# Editing a nanobody against ribonuclease VapC

The surface this nanobody covers on VapC, a ribonuclease from Clostridia, is mostly helical and mixes nonpolar side chains with polar and charged ones.

Target sequence: MKKYVFDSYALLVYLQNEQGADLVEAMIEEAQNETAQILISAVNLGEVAYIIERAAGTKKLNEAMALLETLPIEVVNVNKEFALKAAKYKAKNPIAYADCFTLALGVQTGSQIVTGDPEFHKAADQASIIWLPEKIKAN

Starting nanobody: QVQLQESGGGLVQAGGSLRLSCAASGSTSNINLMGWYRQAPGKQRELVAVISSLIIYYADSVKGRFTISRDNAKNTVYLQMDSLRPEDTAVYYCNAMRNLVTSEQYWGQGTQVTVSS

Here is the predicted structure of the unmutated complex.
């Protein structure tokens, strides 16, 4: 069974139908057919949440979260042990702490990390990464 | 660009049923989700049900009573409303979306559903 860890970038690509959304949709379909497992850390889900609320308001956030709960994306809660594992990655890598939760989760579960965030190049030798297409600027 | 045409609303006694239809026309290739919202007098419009290739969603207030379905060949979405209650009285709006959060949304004109006790 394939295992994927989504970061905030990957989930937003799907939610906003950005470039690469059809790749993320295919992975979600695999999980619906029980041929893959999809994980996201609660920290990275929190990033998705504040981005949506800032851009579209609380009502849209609540609707989006309700729709997401129908999908086979497992949210991994953060306890002390998980936070300290992420902190070790933060100490070693010049990447955001939120990305360290994705990295730790991916390594710990033997999952492929799904992202288009170029920051993950800085830790690419530590994890298996599926790269989403680079975002093409409008205009 | 996308036009939505609702039908099927009306007056019904509590416990009865209605079936709403919404046909989409125009530039429909970028529509990923279709669904239904409703608005009772003096209240905000609320999400009732959504369907896509990956998602089927119902608000808690209608679960087990309402069923959303889609005929892709006709670009039409349906809302079967069973065991209707007076609190289901509202204008029901068809909605079509390209994505879950932002960008293009399209709305029908609305169809009145009135449930008498």
């Amino acid at each position: 069974m394939k295992k994927y860890v989504f970061d905030s970038y990957a989930l937003l690509v799907y939610l906003q139908n950005e470039q690469g959304a059809d790749l993320v949709e295919a992975m979600i379909e695999e999980a619906q057919n029980e041929t893959a497992q999809i994980l996201i850390s609660a920290v990275n889900l929190g990033e998705v949440a504040y981005i949506i609320e800032r851009a579209a308001g609380t009502k849209k956030l609540n609707e989006a979260m309700a729709l997401l709960e129908t999908l086979p994306i497992e949210v991994v809660n953060v306890n002390k042990e998980f936070a300290l594992k992420a902190a070790k990655y933060k100490a070693k890598n010049p990447i955001a702490y939120a990305d360290c939760f994705t990295l730790a989760l991916g390594v710990q579960t033997g999952s492929q990390i799904v992202t288009g965030d170029p920051e993950f190049h800085k830790a690419a030798d530590q994890a298996s990464i599926i790269w989403l297409p680079e975002k093409i600027k409008a205009n | 660009q996308v036009q939505l045409q609702e039908s099927g609303g009306g007056l019904v006694q509590a416990g009865g049923s209605l079936r709403l239809s919404c046909a989409a026309s125009g530039s429909t290739s970028n529509i990923n989700l279709m669904g239904w919202y409703r608005q009772a007098p003096g209240k905000q419009r609320e999400l009732v049900a959504v369907i896509s290739s990956l998602i089927i969603y119902y608000a808690d207030s209608v679960k087990g009573r309402f069923t959303i379905s889609r005929d892709n060949a006709k670009n039409t979405v349906y809302l079967q409303m069973d065991s209707l209650r007076p609190e289901d009285t509202a204008v029901y709006y068809c909605n079509a979306m390209r994505n879950l959060v932002t960008s293009e949304q399209y709305w029908g004109q609305g169809t009145q559903v009135t449930v008498s006790s």

Numbering runs sequentially along each chain, with no antibody scheme. All structures and binding effects here are computed, and only experiments could confirm them.

The nanobody's CDR2 loop lies against target Y14, E25 to Q32 and A66 to L71, while CDR3 meets L15 to N17, I52 and L67. Its framework reaches target K59 and E63. Each design edits the template, meaning the best nanobody so far, and is compared with it.

## L54N + T102H

Binder L54 in CDR2 rests against target Y14, E25, I28 and E29, and its backbone hydrogen-bonds to Q32. T102 in CDR3 only grazes target Q16.

The pair is predicted to be severely damaging, and no reliable binding pose emerges. Replacing a well-surrounded leucine with a polar amide is the likelier cause, though the two edits cannot be separated.

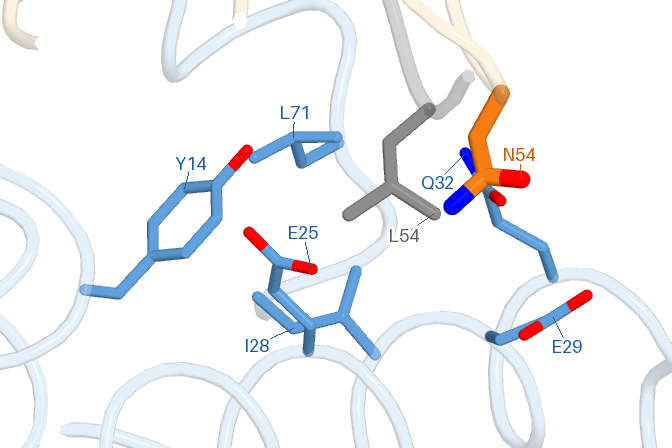
L54N, overlaid on the earlier pose, with the old side chain gray, the new one orange and target Y14, E25, I28, E29, Q32 and L71 blue. Here and below, any dashes link polar atoms that lie close in one sampled model; only those that persist from model to model count as bonds in the text.

## S53K

Binder S53 in CDR2 has no consistent contact with the target.

Lysine here is predicted to improve binding, so this design becomes the template. K53 forms salt bridges with target E25 and E29, probably because it has the length and charge to reach two acids one helical turn apart. In CDR3, R98 also gains hydrogen bonds to the backbone of target Q16 and N17.

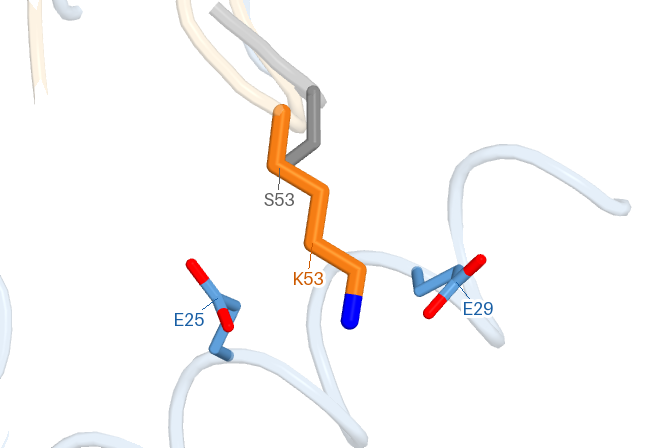
S53K beside target E25 and E29.

## L54F

Binder L54 now touches target Y14, E25, I28, E29 and Q32.

By the model, the phenylalanine version is less likely to bind. The ring keeps most of these neighbors but no longer rests against Q32. Binder K53 loses its bridge to target E25, and R98 loses both new hydrogen bonds. The extra bulk may keep the loop from seating as before.

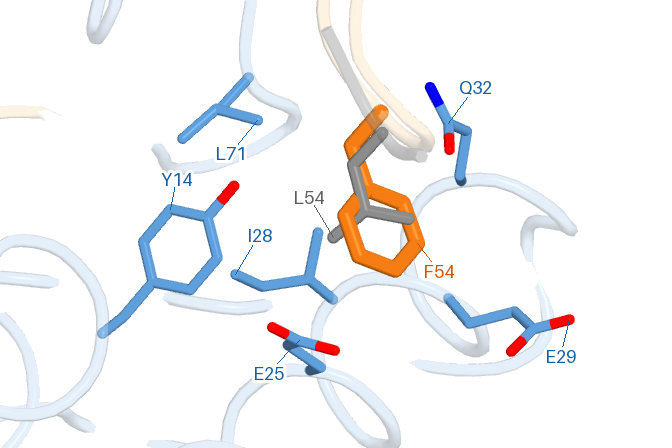
L54F among target Y14, E25, I28, E29, Q32 and L71.

## I55F

Binder I55 in CDR2 sits against target L67 and L71.

The edit is predicted to destabilize the complex substantially. F55 still touches both leucines, while binder L54 stops resting against target Q32 and the R98 hydrogen bonds disappear. Those changes hardly explain so large a drop, but a rigid ring may fit poorly where a compact, branched side chain sat.

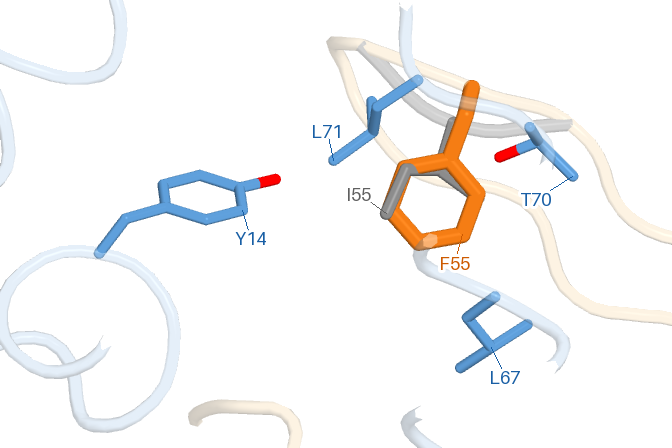
I55F near target Y14, L67, T70 and L71.

## N32I + L100N

Binder N32 in CDR1 brushes target N17. L100 in CDR3 contacts target L15 and L67 and shares a backbone-to-backbone hydrogen bond with L15.

This design is far less likely to bind, by the model, which cannot place it with any certainty. An amide is a poor partner for two leucines, so L100N is the natural suspect, although N32I may contribute.

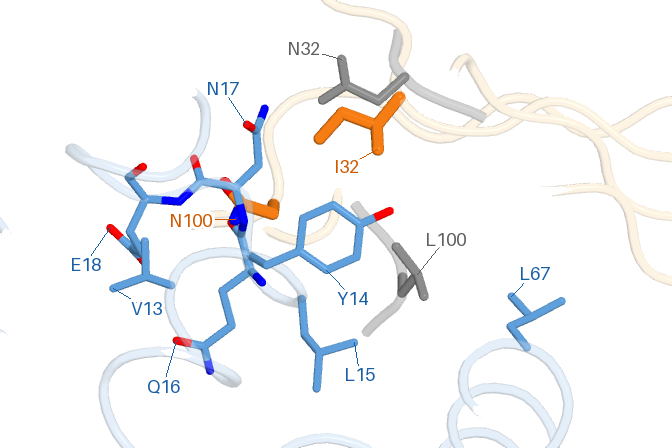
L100N and N32I, overlaid on the earlier pose, near target Y14, L15, Q16, N17 and L67.

## I55P + Q105K

Binder I55 contacts target L67 and L71, while Q105 in CDR3 has only a marginal contact with target K60.

Together the edits are predicted to impair binding badly, leaving no dependable pose. Proline restricts the backbone and shortens the nonpolar side chain, and the new lysine could repel target K60. Either or both may be responsible.

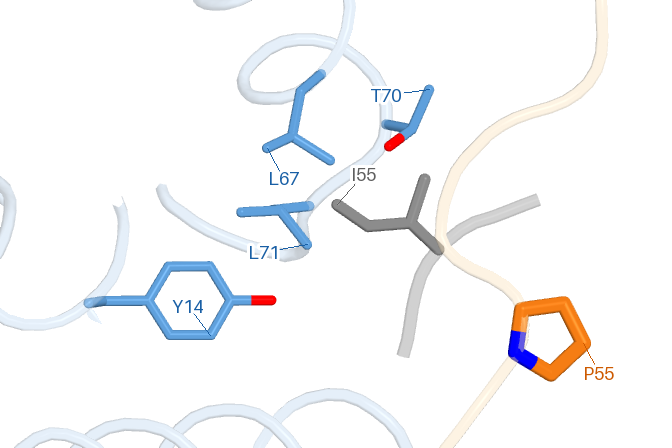
I55P near target Y14, L67, T70 and L71.

## Y57T + L100Y

Binder Y57 in CDR2 covers target A66, L67 and T70. L100 lies against target L15 and L67.

The combination is predicted to be very harmful. T57 hydrogen-bonds to T70 but leaves A66 and L67, while Y100 keeps the leucine's contacts. The nanobody shifts, gaining polar contacts with target D22 and E25 but losing the framework hydrogen bonds from Y37 to target E63 and from R45 to target K59. Shrinking one side chain and enlarging another beside L67 may tilt the whole binder.

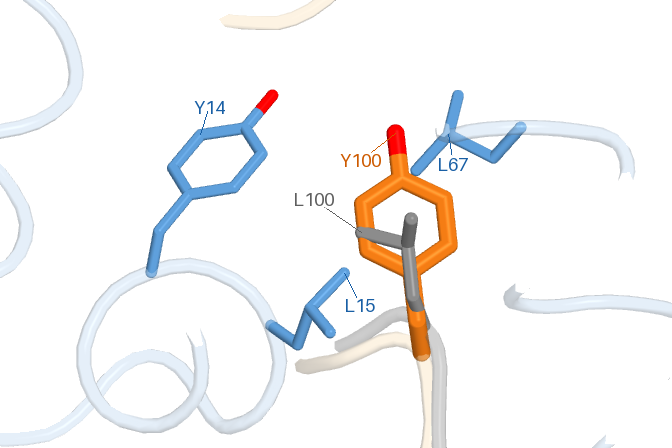
L100Y near target Y14, L15 and L67.

## I55N

Binder I55 presents a purely nonpolar side chain to target L67 and L71.

Asparagine is predicted to be highly damaging. It stays beside both leucines and adds hydrogen bonds to target T70 and the L67 backbone, yet binder V50 and Y57 both lose contact with L67. The new bonds probably cannot repay the cost of taking an amide out of water and loosening the hydrophobic cluster.

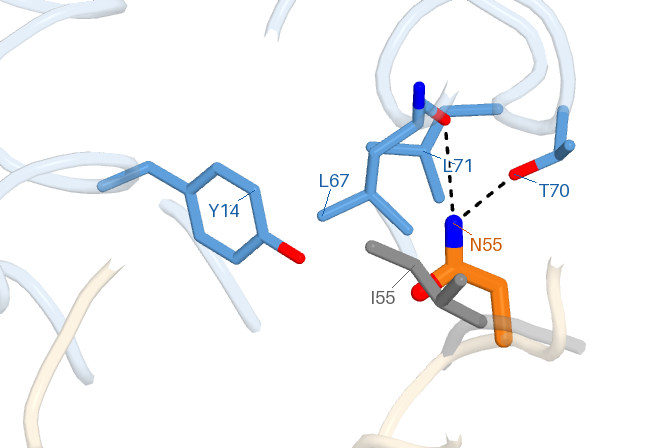
I55N near target Y14, L67, T70 and L71.

## I56V

Binder I56 in CDR2 scarcely reaches target T70.

Valine is predicted to be harmless but brings no gain, so the template keeps isoleucine. V56 is just as peripheral, which probably explains the tolerance. The R98 hydrogen bonds vanish here too, so their loss alone is unlikely to explain the earlier drops.

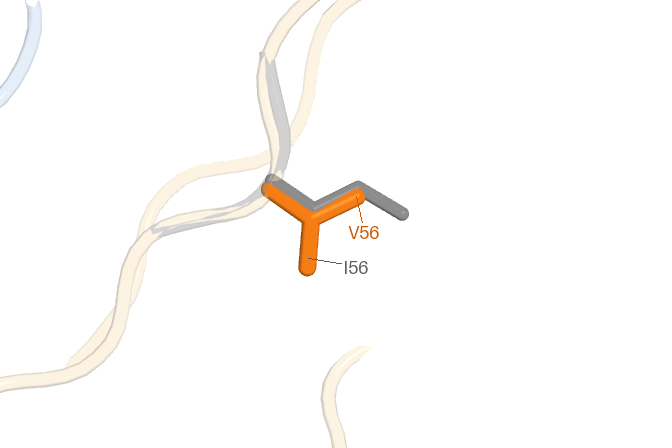
I56V, with no target residue close enough to be drawn.

## Y57H

Binder Y57 spans target A66, L67 and T70.

With histidine, the nanobody is much less likely to bind, by the model. H57 retains A66 and L67 but loses T70, and in CDR3, N99 leaves target L15 and R98 drops a hydrogen bond. The smaller, more polar ring probably covers this helix less well.

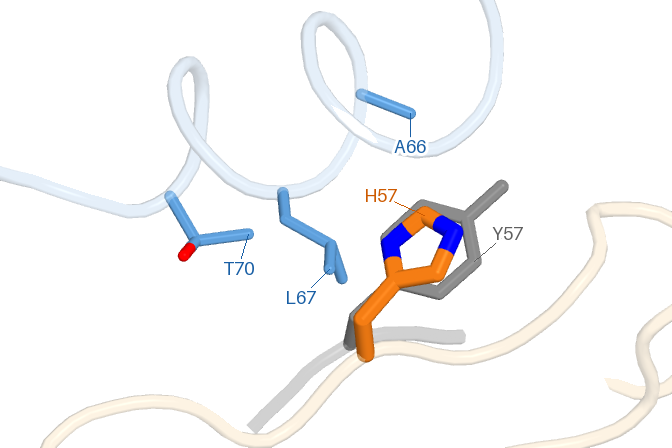
Y57H against target A66, L67 and T70.

## N32E

Binder N32 sits at the edge of the interface, just reaching target N17.

The edit is predicted to be tolerated, with little overall change, and the template stays as it is. E32 lies close to the like-charged target E25, while binder L100 gains contact with target Y14. Water may screen the repulsion at this peripheral position.

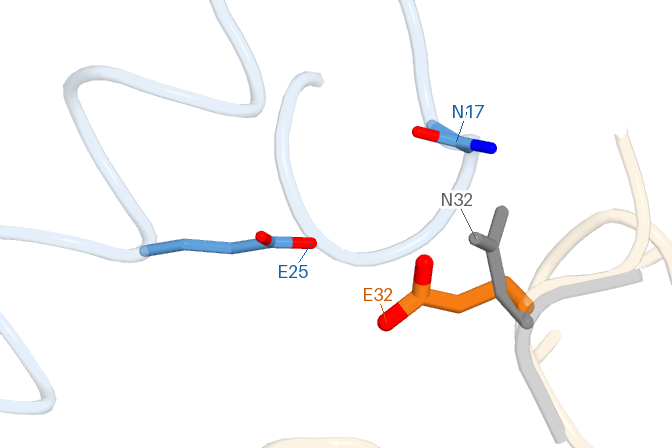
N32E near target N17 and E25.

## N99A

Binder N99 in CDR3 touches target L15, Q16 and N17 and hydrogen-bonds to the Q16 backbone.

Alanine is predicted to stabilize the complex and joins S53K in the template. A99 gives up the hydrogen bond and the L15 contact, and binder L54 and V101 shed some side-chain contacts. However, V101 gains a backbone-to-backbone hydrogen bond with target L15, and L100 reaches target Y14. A smaller residue may let CDR3 settle closer to the target's main chain.

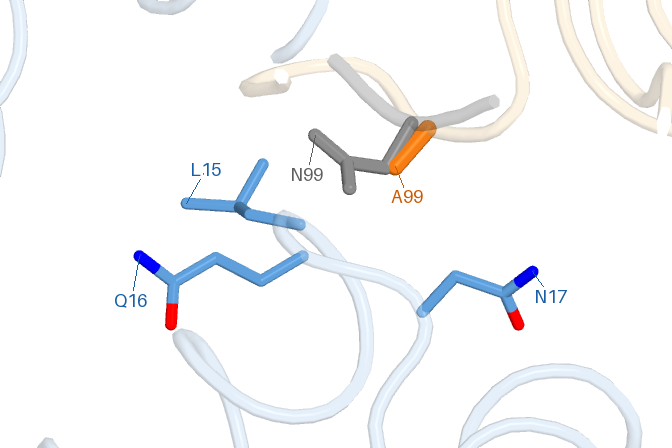
N99A beside target L15, Q16 and N17.

## N32K + L100I

Binder N32 still has only slight contact with target N17. L100 touches target Y14, L15 and L67, with its backbone bonded to L15.

The pair is predicted to be advantageous, and both edits enter the template. K32 lies along N17 and forms salt bridges with target D22 and E25. I100 keeps its contacts with L15 and L67, trades Y14 for A64, and adds a backbone hydrogen bond to target K60. Charge pairing and a better nonpolar fit are both plausible, and neither edit is tested alone.

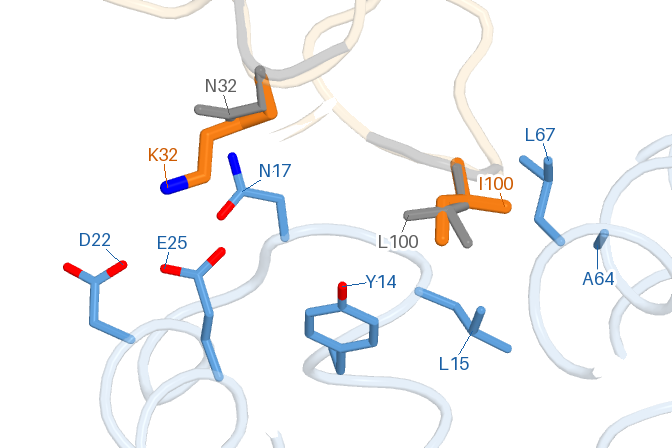
L100I and N32K with target Y14, L15, N17, D22, E25, A64 and L67.

## L54I

In this template, binder L54 contacts target E25, I28, E29 and Q32, with its backbone bonded to Q32.

Isoleucine is predicted to leave binding about the same, so leucine stays. I54 preserves all of these contacts and adds target Y14 and L71. Similar size and nonpolar character probably matter more here than the extra neighbors.

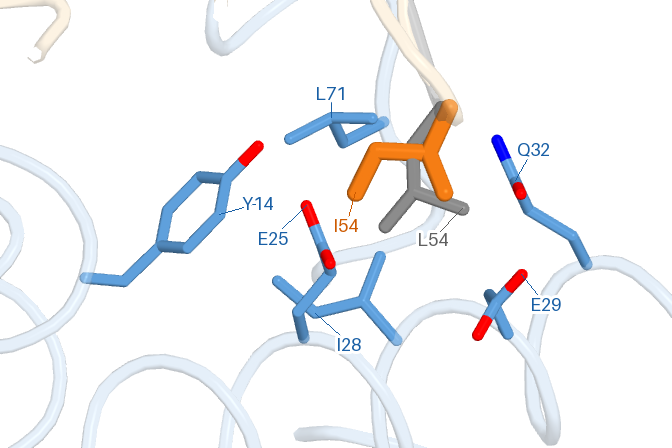
L54I among target Y14, E25, I28, E29, Q32 and L71.

## L54F + A99L

Binder L54 lies along target E25, I28, E29 and Q32, and A99 sits against target Q16 and N17.

These edits are predicted to impair binding sharply. F54 loses Q32, including the backbone hydrogen bond, and L99 trades Q16 for target Y14 and L15. Binder K32 also loses its bridge to target D22. L54F alone cost less on an earlier template, so crowding at position 99 may add to the damage.

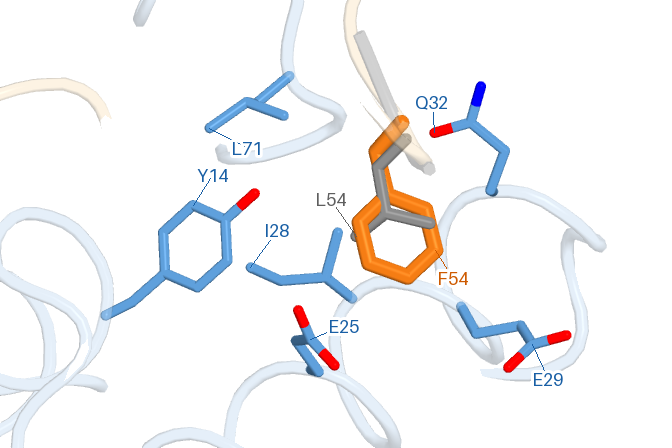
L54F among target Y14, E25, I28, E29, Q32 and L71.

## L54R

Binder L54 touches target I28 and Q32 as well as the acidic E25 and E29.

Arginine is predicted to be harmful, and the template is unchanged. R54 forms a salt bridge with E29 but abandons I28 and Q32. The pose shifts, breaking the contacts of binder K32 with target D22 and binder Y37 with target E63, and bringing binder R45 near the like-charged target K59. One new bridge apparently cannot replace the leucine's fit.

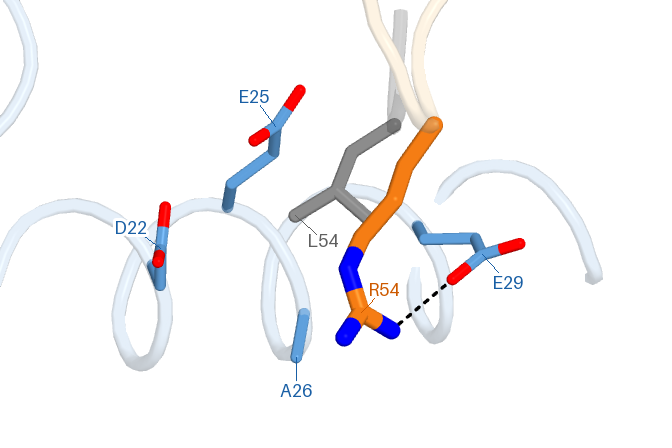
L54R near target D22, E25, A26 and E29, with the old binder overlaid on the new pose.

## The best design

The best design carries N32K + S53K + N99A + L100I. By the model, it is far more likely to bind than the starting nanobody, and its interface is predicted with confidence.

Final nanobody: QVQLQESGGGLVQAGGSLRLSCAASGSTSNIKLMGWYRQAPGKQRELVAVISKLIIYYADSVKGRFTISRDNAKNTVYLQMDSLRPEDTAVYYCNAMRAIVTSEQYWGQGTQVTVSS

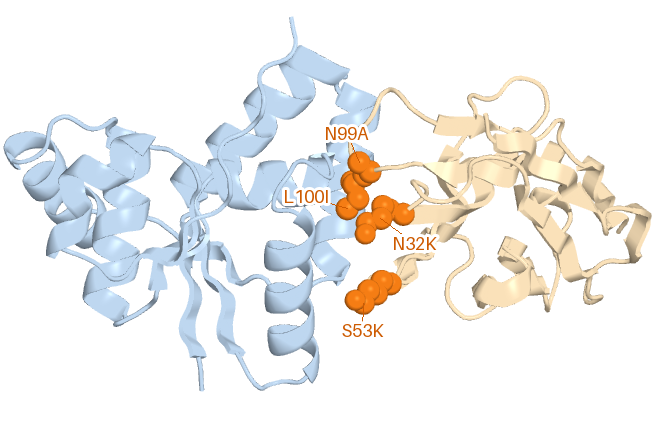
The whole final complex, with the target pale blue, the binder pale orange and the side chains that differ from the start as orange spheres.

## What this target wants from a binder

The predictions favor preserving the nonpolar cluster around target L15, L67 and L71. That means isoleucine at binder position 55, tyrosine at 57, and isoleucine or leucine at 100, alongside V50. Position 54 suits leucine or isoleucine against target I28.

They also favor positive charge facing target D22, E25 and E29. Lysine at binder 53 is predicted to help by itself, while the evidence for lysine at 32 comes only from its pairing with L100I.

In CDR3, alanine at 99 is favored, with the backbone of binder 100 and 101 hydrogen-bonded to target L15. Binder Y37 and R45 hold target E63 and K59, though neither is edited here.

The predictions argue against phenylalanine at 54 or 55, arginine at 54, asparagine at 55 and histidine at 57. Polar residues at 100, proline at 55 and bulk at 99 are suspect, but appear only in paired edits. On this surface, a new hydrogen bond or salt bridge is not expected to pay off if it disrupts the nonpolar fit.